# Mutations in a minibinder designed against a Nitrosococcus halophilus transcriptional regulator

The target is an ATP-dependent transcriptional regulator containing adenylate cyclase related domains, from Nitrosococcus halophilus; the sequence may represent a single domain.

Target sequence: MEAALEDNHAAIILVAQVGAQREEVLARRNVATVLLHLGDWEAAKQQVEEGLALARDLGAKRFIAGFLHNLGSVLAASGQRLEGEACLQEAYGLICESL

Starting minibinder: MEEVLKKLKELFNAYKEYDKLILENGGSPELFPIAIDAFNQLQIYFDMFDEAEETGDEELLKELEKYIDESMKEVKKLIKEIKS

Co-folded model of the target and the binder:
């Protein structure tokens, strides 16, 4: 688990240096998913917020929806249920628009 | 192609229902990793559908339909368990 986290962090740095934002978004999603499974909600939230900002720069609605779903899940799991629900609803709304 | 898209939309609605049920049951923290994995998988399925539609890859579409059917069985089981 720790080696996978280090590999993903190194990939994030390299991708940002060469401007391949799409690959960076995927790496941040993978790290966030691992952290969510570990229950590290705060570290996961940080990765999700950074990934969301990049996804919005790309204009990629499905990536935006994925990070919003992660954020909503983190918020709901940590006791911020109303904010979490709003994020989940926005995530599903974006997927529905892309159909 | 239209039948697979219909199934994909049905799976989307089933995952949406599962998320709603998790929230209604007090936001059980142990269930959110499951929901997150399911949502990530759903996005992969939409990407596969887009690729199959763009390239005309019928084998990819058949594989996708199989994955959707399997996921639908699993999410129905998850929904049944949370309601029990």
């Amino acid at each position: 688990m720790e080696a996978a986290l280090e590999d993903n962090h190194a990939a994030i740095i390299l991708v940002a240096q060469v401007g391949a934002q799409r690959e960076e978004v995927l790496a941040r999603r993978n790290v966030a998913t691992v952290l969510l499974h570990l229950g590290d909600w705060e570290a996961a939230k940080q990765q999700v917020e950074e990934g969301l900002a990049l996804a919005r720069d790309l204009g990629a609605k499905r990536f935006i929806a994925g990070f919003l779903h992660n954020l909503g899940s983190v918020l709901a799991a940590s006791g911020q249920r109303l904010e979490g629900e709003a994020c989940l609803q926005e995530a599903y709304g974006l997927i529905c628009e892309s159909l | 192609m239209e039948e697979v898209l219909k199934k994909l939309k049905e799976l989307f609605n089933a995952y949406k229902e599962y998320d709603k049920l998790i929230l209604e049951n007090g936001g059980s923290p142990e269930l959110f990793p499951i929901a997150i994995d399911a949502f990530n998988q759903l996005q992969i399925y939409f990407d596969m559908f887009d690729e199959a539609e763009e390239t005309g890859d019928e084998e990819l579409l058949k594989e996708l339909e199989k994955y959707i059917d399997e996921s639908m069985k699993e999410v129905k089981k998850l929904i049944k368990e949370i309601k029990s």

All structures and binding outcomes here are computational predictions, and none has been measured.

## N40P

N40P is predicted to impair binding, so the starting design remains the current lead. Binder Asn40, in helix 2, hydrogen-bonds to target Thr33. Proline only rests against target Arg29, and binder Ile36 loses contact with target Ser73. The missing hydrogen bond and proline's tendency to distort helices are both plausible causes.

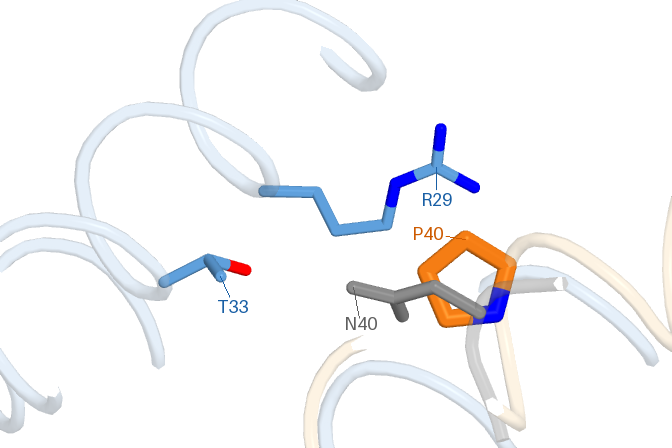
N40P near target Arg29 and Thr33, with the old side chain gray, the new one orange and target residues blue. Here and below, any dashes link polar atoms that lie close in one sampled model; the description keeps to bonds found in a majority of the models.

## K9L+L23E

This pair of helix 1 mutations is expected to hurt and is dropped. Binder position 9 touches target Leu99 as either lysine or leucine. Binder Leu23 lies against target Glu85 and Leu88 and has a backbone hydrogen bond with target Arg81. Glutamate keeps only the Glu85 contact, bringing like charges together. Repulsion is a reasonable explanation, although K9L may contribute.

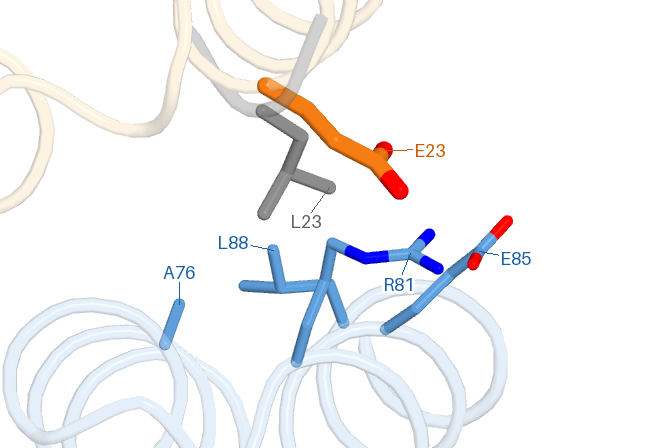
L23E with target Ala76, Arg81, Glu85 and Leu88.

## K16R+L23M

K16R+L23M scores about level with the current lead and is not adopted. Binder Arg16 leans on target Tyr92 just as lysine does. Binder Met23 preserves leucine's contacts and also reaches target Ala76, which suggests that this site accommodates another uncharged, hydrophobic side chain.

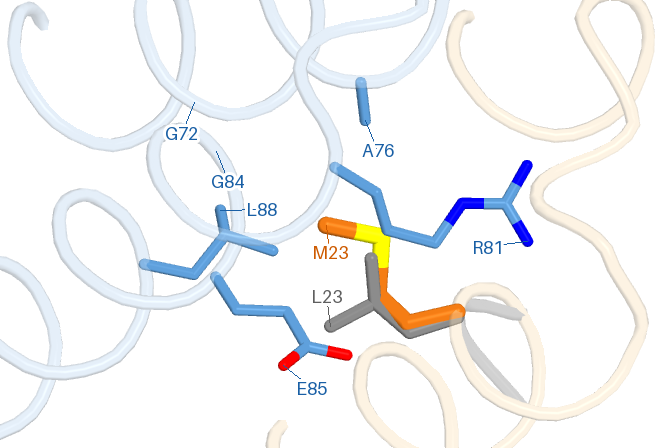
L23M with target Ala76, Arg81, Glu85 and Leu88.

## F32L

Little change in binding is predicted for F32L, and the current lead stands. In helix 2, binder Phe32 covers target Ser73, Ala76 and Ala77. Leucine gives up Ala76 but meets target Trp41, so an aromatic ring appears unnecessary here.

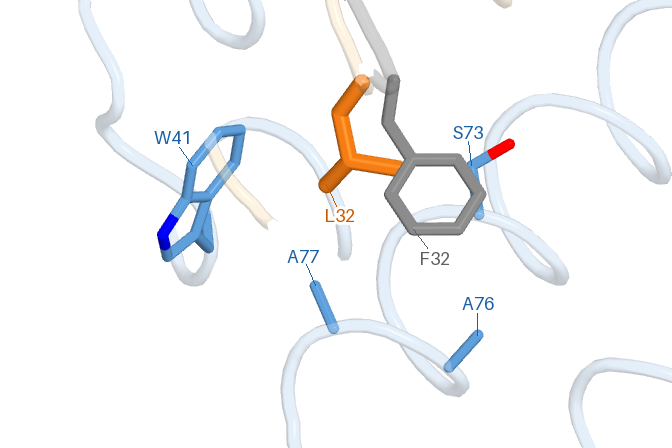
F32L with target Trp41, Ser73, Ala76 and Ala77.

## F39K+F46N

F39K+F46N is predicted to impair binding severely and is rejected. In the current lead, binder Phe39 sits against target Ala65, Gly66, His69 and Tyr92, while binder Phe46 meets target Arg62, Ile95 and Leu99. The variant cannot be placed reliably on the target, so its contacts are unknown. Replacing both rings with polar groups probably strips helix 2 of much of its hydrophobic surface, but the two effects cannot be separated.

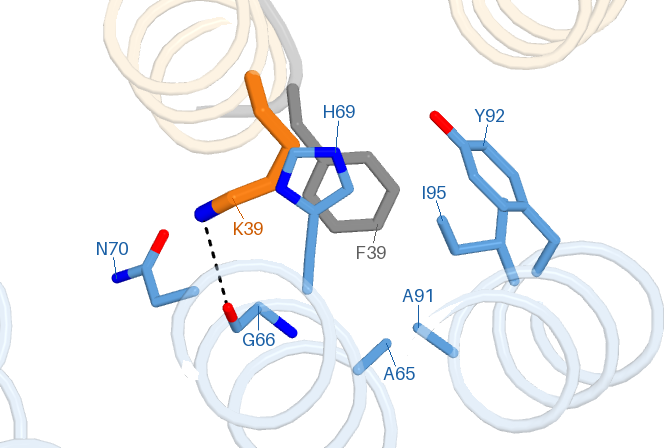
F39K with target Ala65, Gly66, His69 and Tyr92.

## D19R+F32Y

This variant is expected neither to help nor to hurt, and it is set aside. Binder Asp19 hydrogen-bonds to target His69 and Tyr92; arginine instead bonds to target Ser73 and lies along Leu88. Binder Tyr15 gains a hydrogen bond to target His69, perhaps compensating, while binder Tyr32 keeps phenylalanine's contacts.

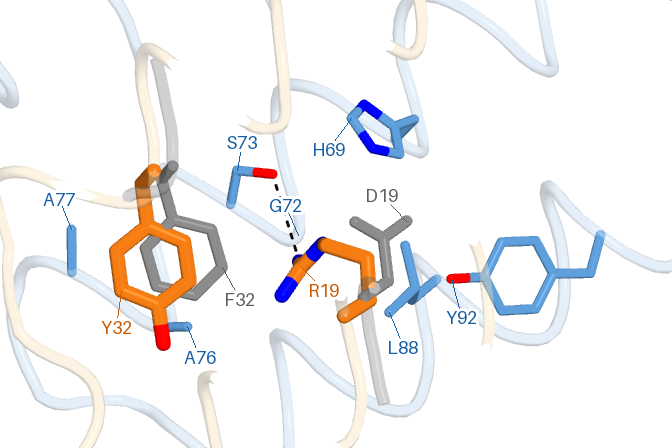
D19R+F32Y with target His69, Ser73, Ala76, Ala77, Leu88 and Tyr92.

## D50E

D50E leaves predicted binding essentially unchanged and is not kept. Either acid at binder position 50 forms a salt bridge with target Arg62, so the extra methylene seems to matter little.

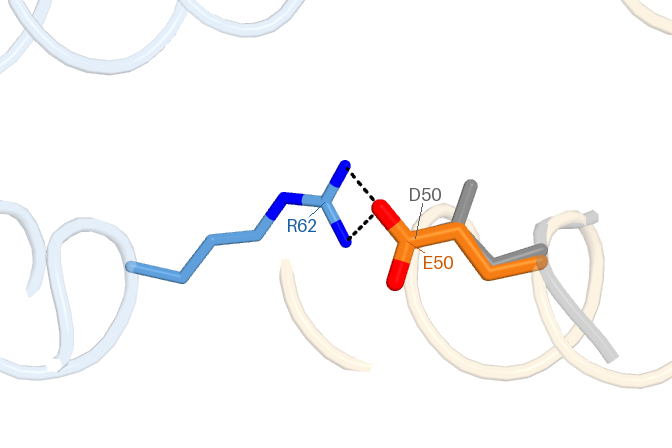
D50E with target Arg62.

## K16Y

By the score, K16Y is comparable to the current lead, which stays. Binder Tyr16 contacts target Tyr92, as lysine and arginine do. Binder Phe39 additionally reaches target Ala91 and Ile95, without evident benefit.

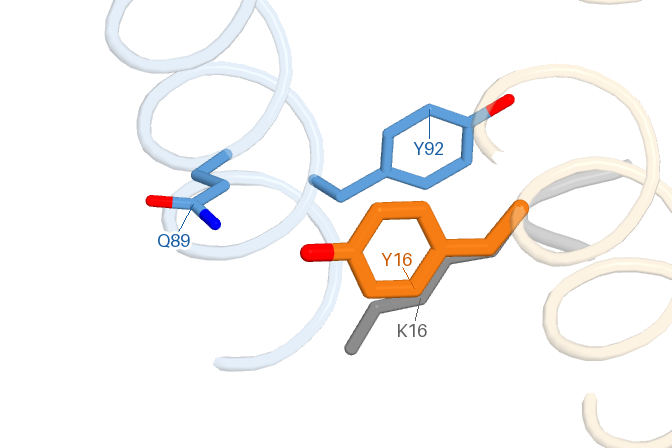
K16Y with target Gln89 and Tyr92.

## P29R

P29R is predicted to improve binding and becomes the current lead. Binder Pro29, near the start of helix 2, only grazes target Trp41 and Ala77. Arginine lies against both and hydrogen-bonds to the Ala77 backbone. Its long chain and hydrogen-bond donors apparently exploit a surface that proline scarcely reaches, outweighing losses elsewhere, including the backbone hydrogen bond between binder Tyr15 and target Tyr92.

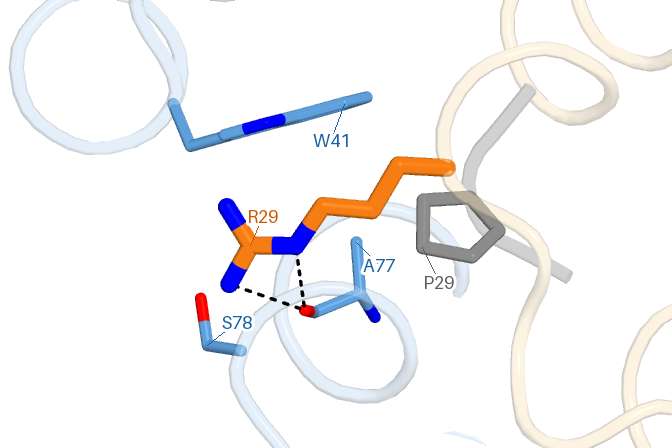
P29R with target Trp41, Ala77 and Ser78.

## F46Y

Added to the P29R design, F46Y is inferior by the score and is discarded. Binder Tyr46 touches the same target residues as phenylalanine: Arg62, Ile95 and Leu99. The contacts do not explain the decline, though partly burying a hydroxyl among nonpolar groups could be costly.

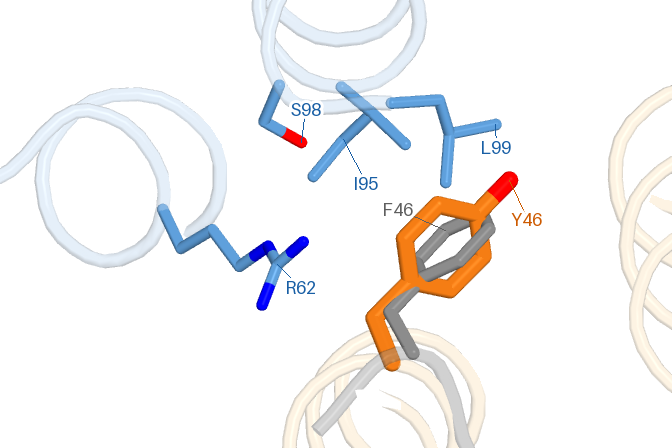
F46Y with target Arg62, Ile95, Ser98 and Leu99.

## K9L+D19E

K9L+D19E is expected to hurt, leaving the current lead in place. Binder Leu9 again touches target Leu99. Binder Glu19 retains aspartate's hydrogen bonds to target His69 and Tyr92, while its packing shifts from Tyr92 to Leu88. These small changes offer no clear cause. Both variants containing K9L score lower, which casts suspicion on that mutation without isolating it.

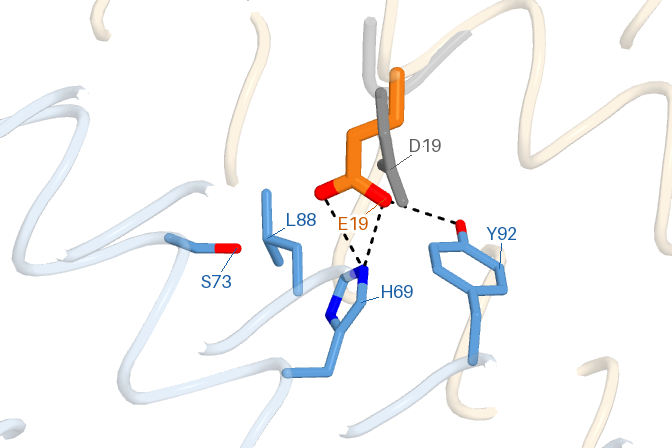
D19E with target His69, Ser73, Leu88 and Tyr92.

## L5V

No appreciable effect is predicted for L5V, and it is not carried forward. Binder Leu5, in helix 1, only brushes target Leu99, and the shorter valine makes no consistent target contact. There seems to be little to lose here in this design.

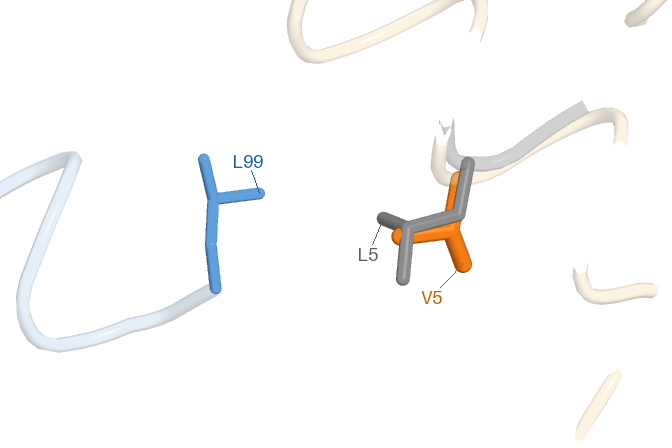
L5V with target Leu99.

## A35F+Q43K

This pair is far inferior by the score and is rejected. In the current lead, binder Ala35 just skims target His69, and binder Gln43 rests against target Arg62. The variant's placement is too uncertain to assign new contacts. Phenylalanine may crowd a space suited to alanine, or lysine may be repelled by the nearby target Arg29 and Arg62.

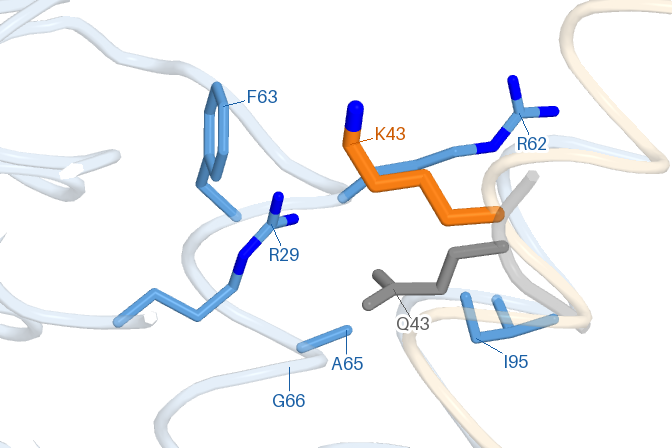
Q43K laid onto the earlier design's pose, with target Arg29, Arg62 and Ile95.

## F12A

F12A is expected to help and joins P29R in the current lead. Binder Phe12 contacts target Tyr92, Ile95 and Cys96, whereas alanine makes only glancing contact with Tyr92 and Cys96. Neighbors in helix 1 adjust: binder Leu5 settles against target Leu99, and binder Tyr15 contacts target Tyr92 and regains its backbone hydrogen bond there. Some contacts disappear, including that of binder Lys9 with target Leu99. One inference is that the bulky ring keeps the helix from seating well, even though it touches the target extensively.

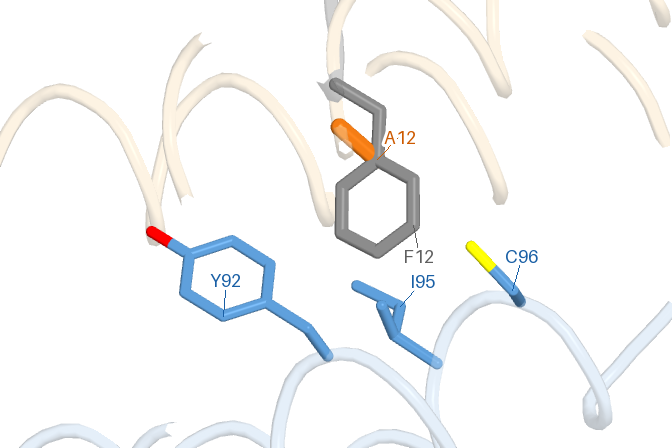
F12A with target Tyr92, Ile95 and Cys96.

## L42Y

With L42Y, binding is predicted to be impaired, so leucine stays. Binder Leu42, in helix 2, contacts target Tyr92 and Ile95; tyrosine retains only Ile95. Binder Phe39 also loses target Ala65 and Ala91, and binder Gln43 loses target Arg62. Despite some gains elsewhere, the larger ring seems to disturb its neighbors' fit.

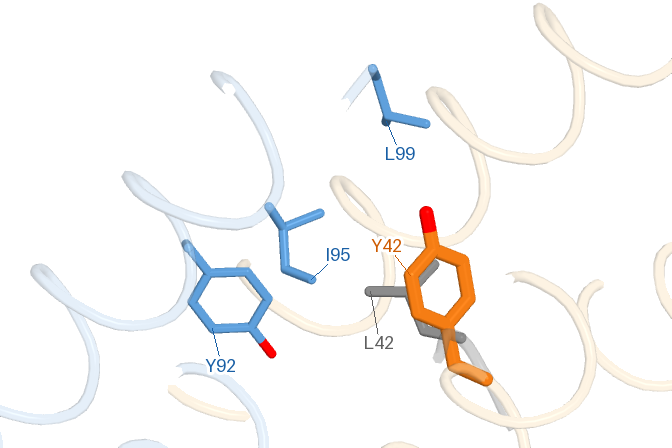
L42Y with target Tyr92, Ile95 and Leu99.

## D37Y+F39W

D37Y+F39W is expected to hurt greatly and is dropped. Binder Asp37 hydrogen-bonds to target His37, while tyrosine finds no stable partner. Binder Trp39 keeps all of phenylalanine's contacts, but binder Arg29 loses its packing and hydrogen bond with target Ala77. The missing His37 bond, displacement by the larger indole, or both could be responsible.

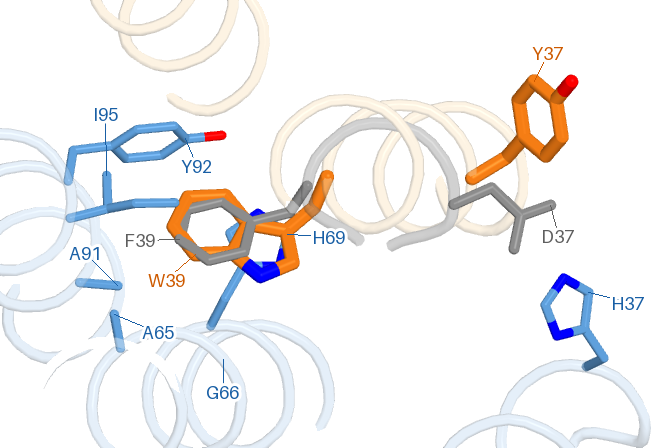
D37Y+F39W with target His37, Ala65, Gly66, His69, Tyr92 and Ile95.

## Q43I

Q43I is roughly neutral by the score and is not retained. Binder Ile43 rests against target Arg62 much as glutamine does, suggesting that an uncharged replacement is tolerated but adds little.

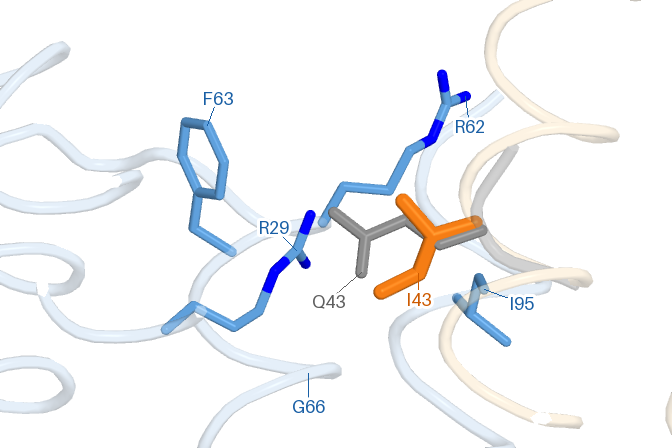
Q43I with target Arg29, Arg62 and Ile95.

## I36V+Q43E

I36V+Q43E is superior by the score and enters the current lead. Binder Val36 keeps isoleucine's contact with target Leu36 but loses Ser73. Binder Glu43 trades contact with target Arg62 for a salt bridge to target Arg29 and packing against Ile95. Binder Ser28 and Pro33 also gain contacts with target Ala76 and Trp41, respectively. Charge complementarity would fit the neutral Q43I and the much poorer variant containing Q43K, but the contribution of I36V remains unresolved.

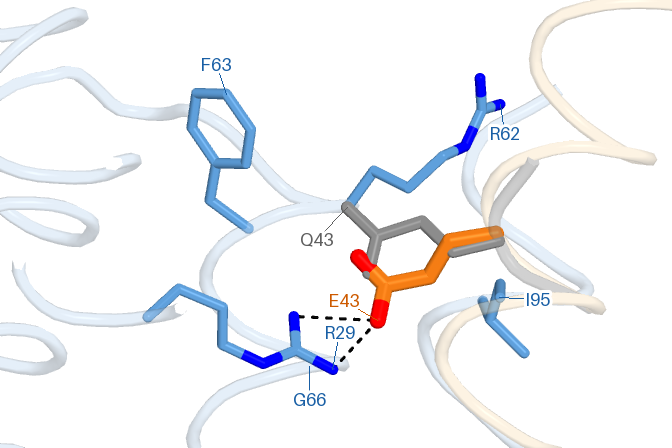
Q43E with target Arg29, Arg62 and Ile95.

## The resulting design

The best design carries F12A+P29R+I36V+Q43E. It is predicted to bind far better than the starting design, and its interface is modelled with confidence.

Final sequence: MEEVLKKLKELANAYKEYDKLILENGGSRELFPIAVDAFNQLEIYFDMFDEAEETGDEELLKELEKYIDESMKEVKKLIKEIKS

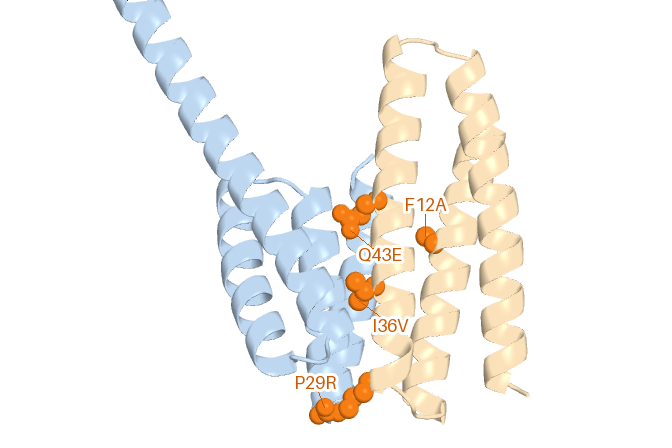
The final complex, with the target pale blue, the binder pale orange and side chains that differ from the start as orange spheres.

## What the predictions favor against this target

The predictions favor a hydrophobic center on binder helix 2. Binder Phe39, Leu42 and Phe46 together cover the target surface around Ala65, Gly66, His69, Tyr92, Ile95 and Leu99. Tyrosine is disfavored at 42 and 46, and both paired variants that replace Phe39 fare very poorly. On helix 1, alanine is preferred to phenylalanine at binder position 12.

Around this center, the favored design matches the target's polar groups. Binder Glu43 pairs with target Arg29, and binder Asp47 and an acid at 50 pair with target Arg62. Binder Asn40 bonds to target Thr33, binder Asp37 to target His37, and binder Asp19 to target His69 and Tyr92. Arginine at binder position 29 engages target Trp41 and the Ala77 backbone.

Binder positions 16 and 32 accept several side chains with substantial nonpolar surface, while leucine or methionine suits 23 and valine is compatible with 36. Proline at 40 is best avoided. On the less certain evidence of paired mutations, so are leucine at 9, an acid at 23, bulk at 35 and a positive charge at 43.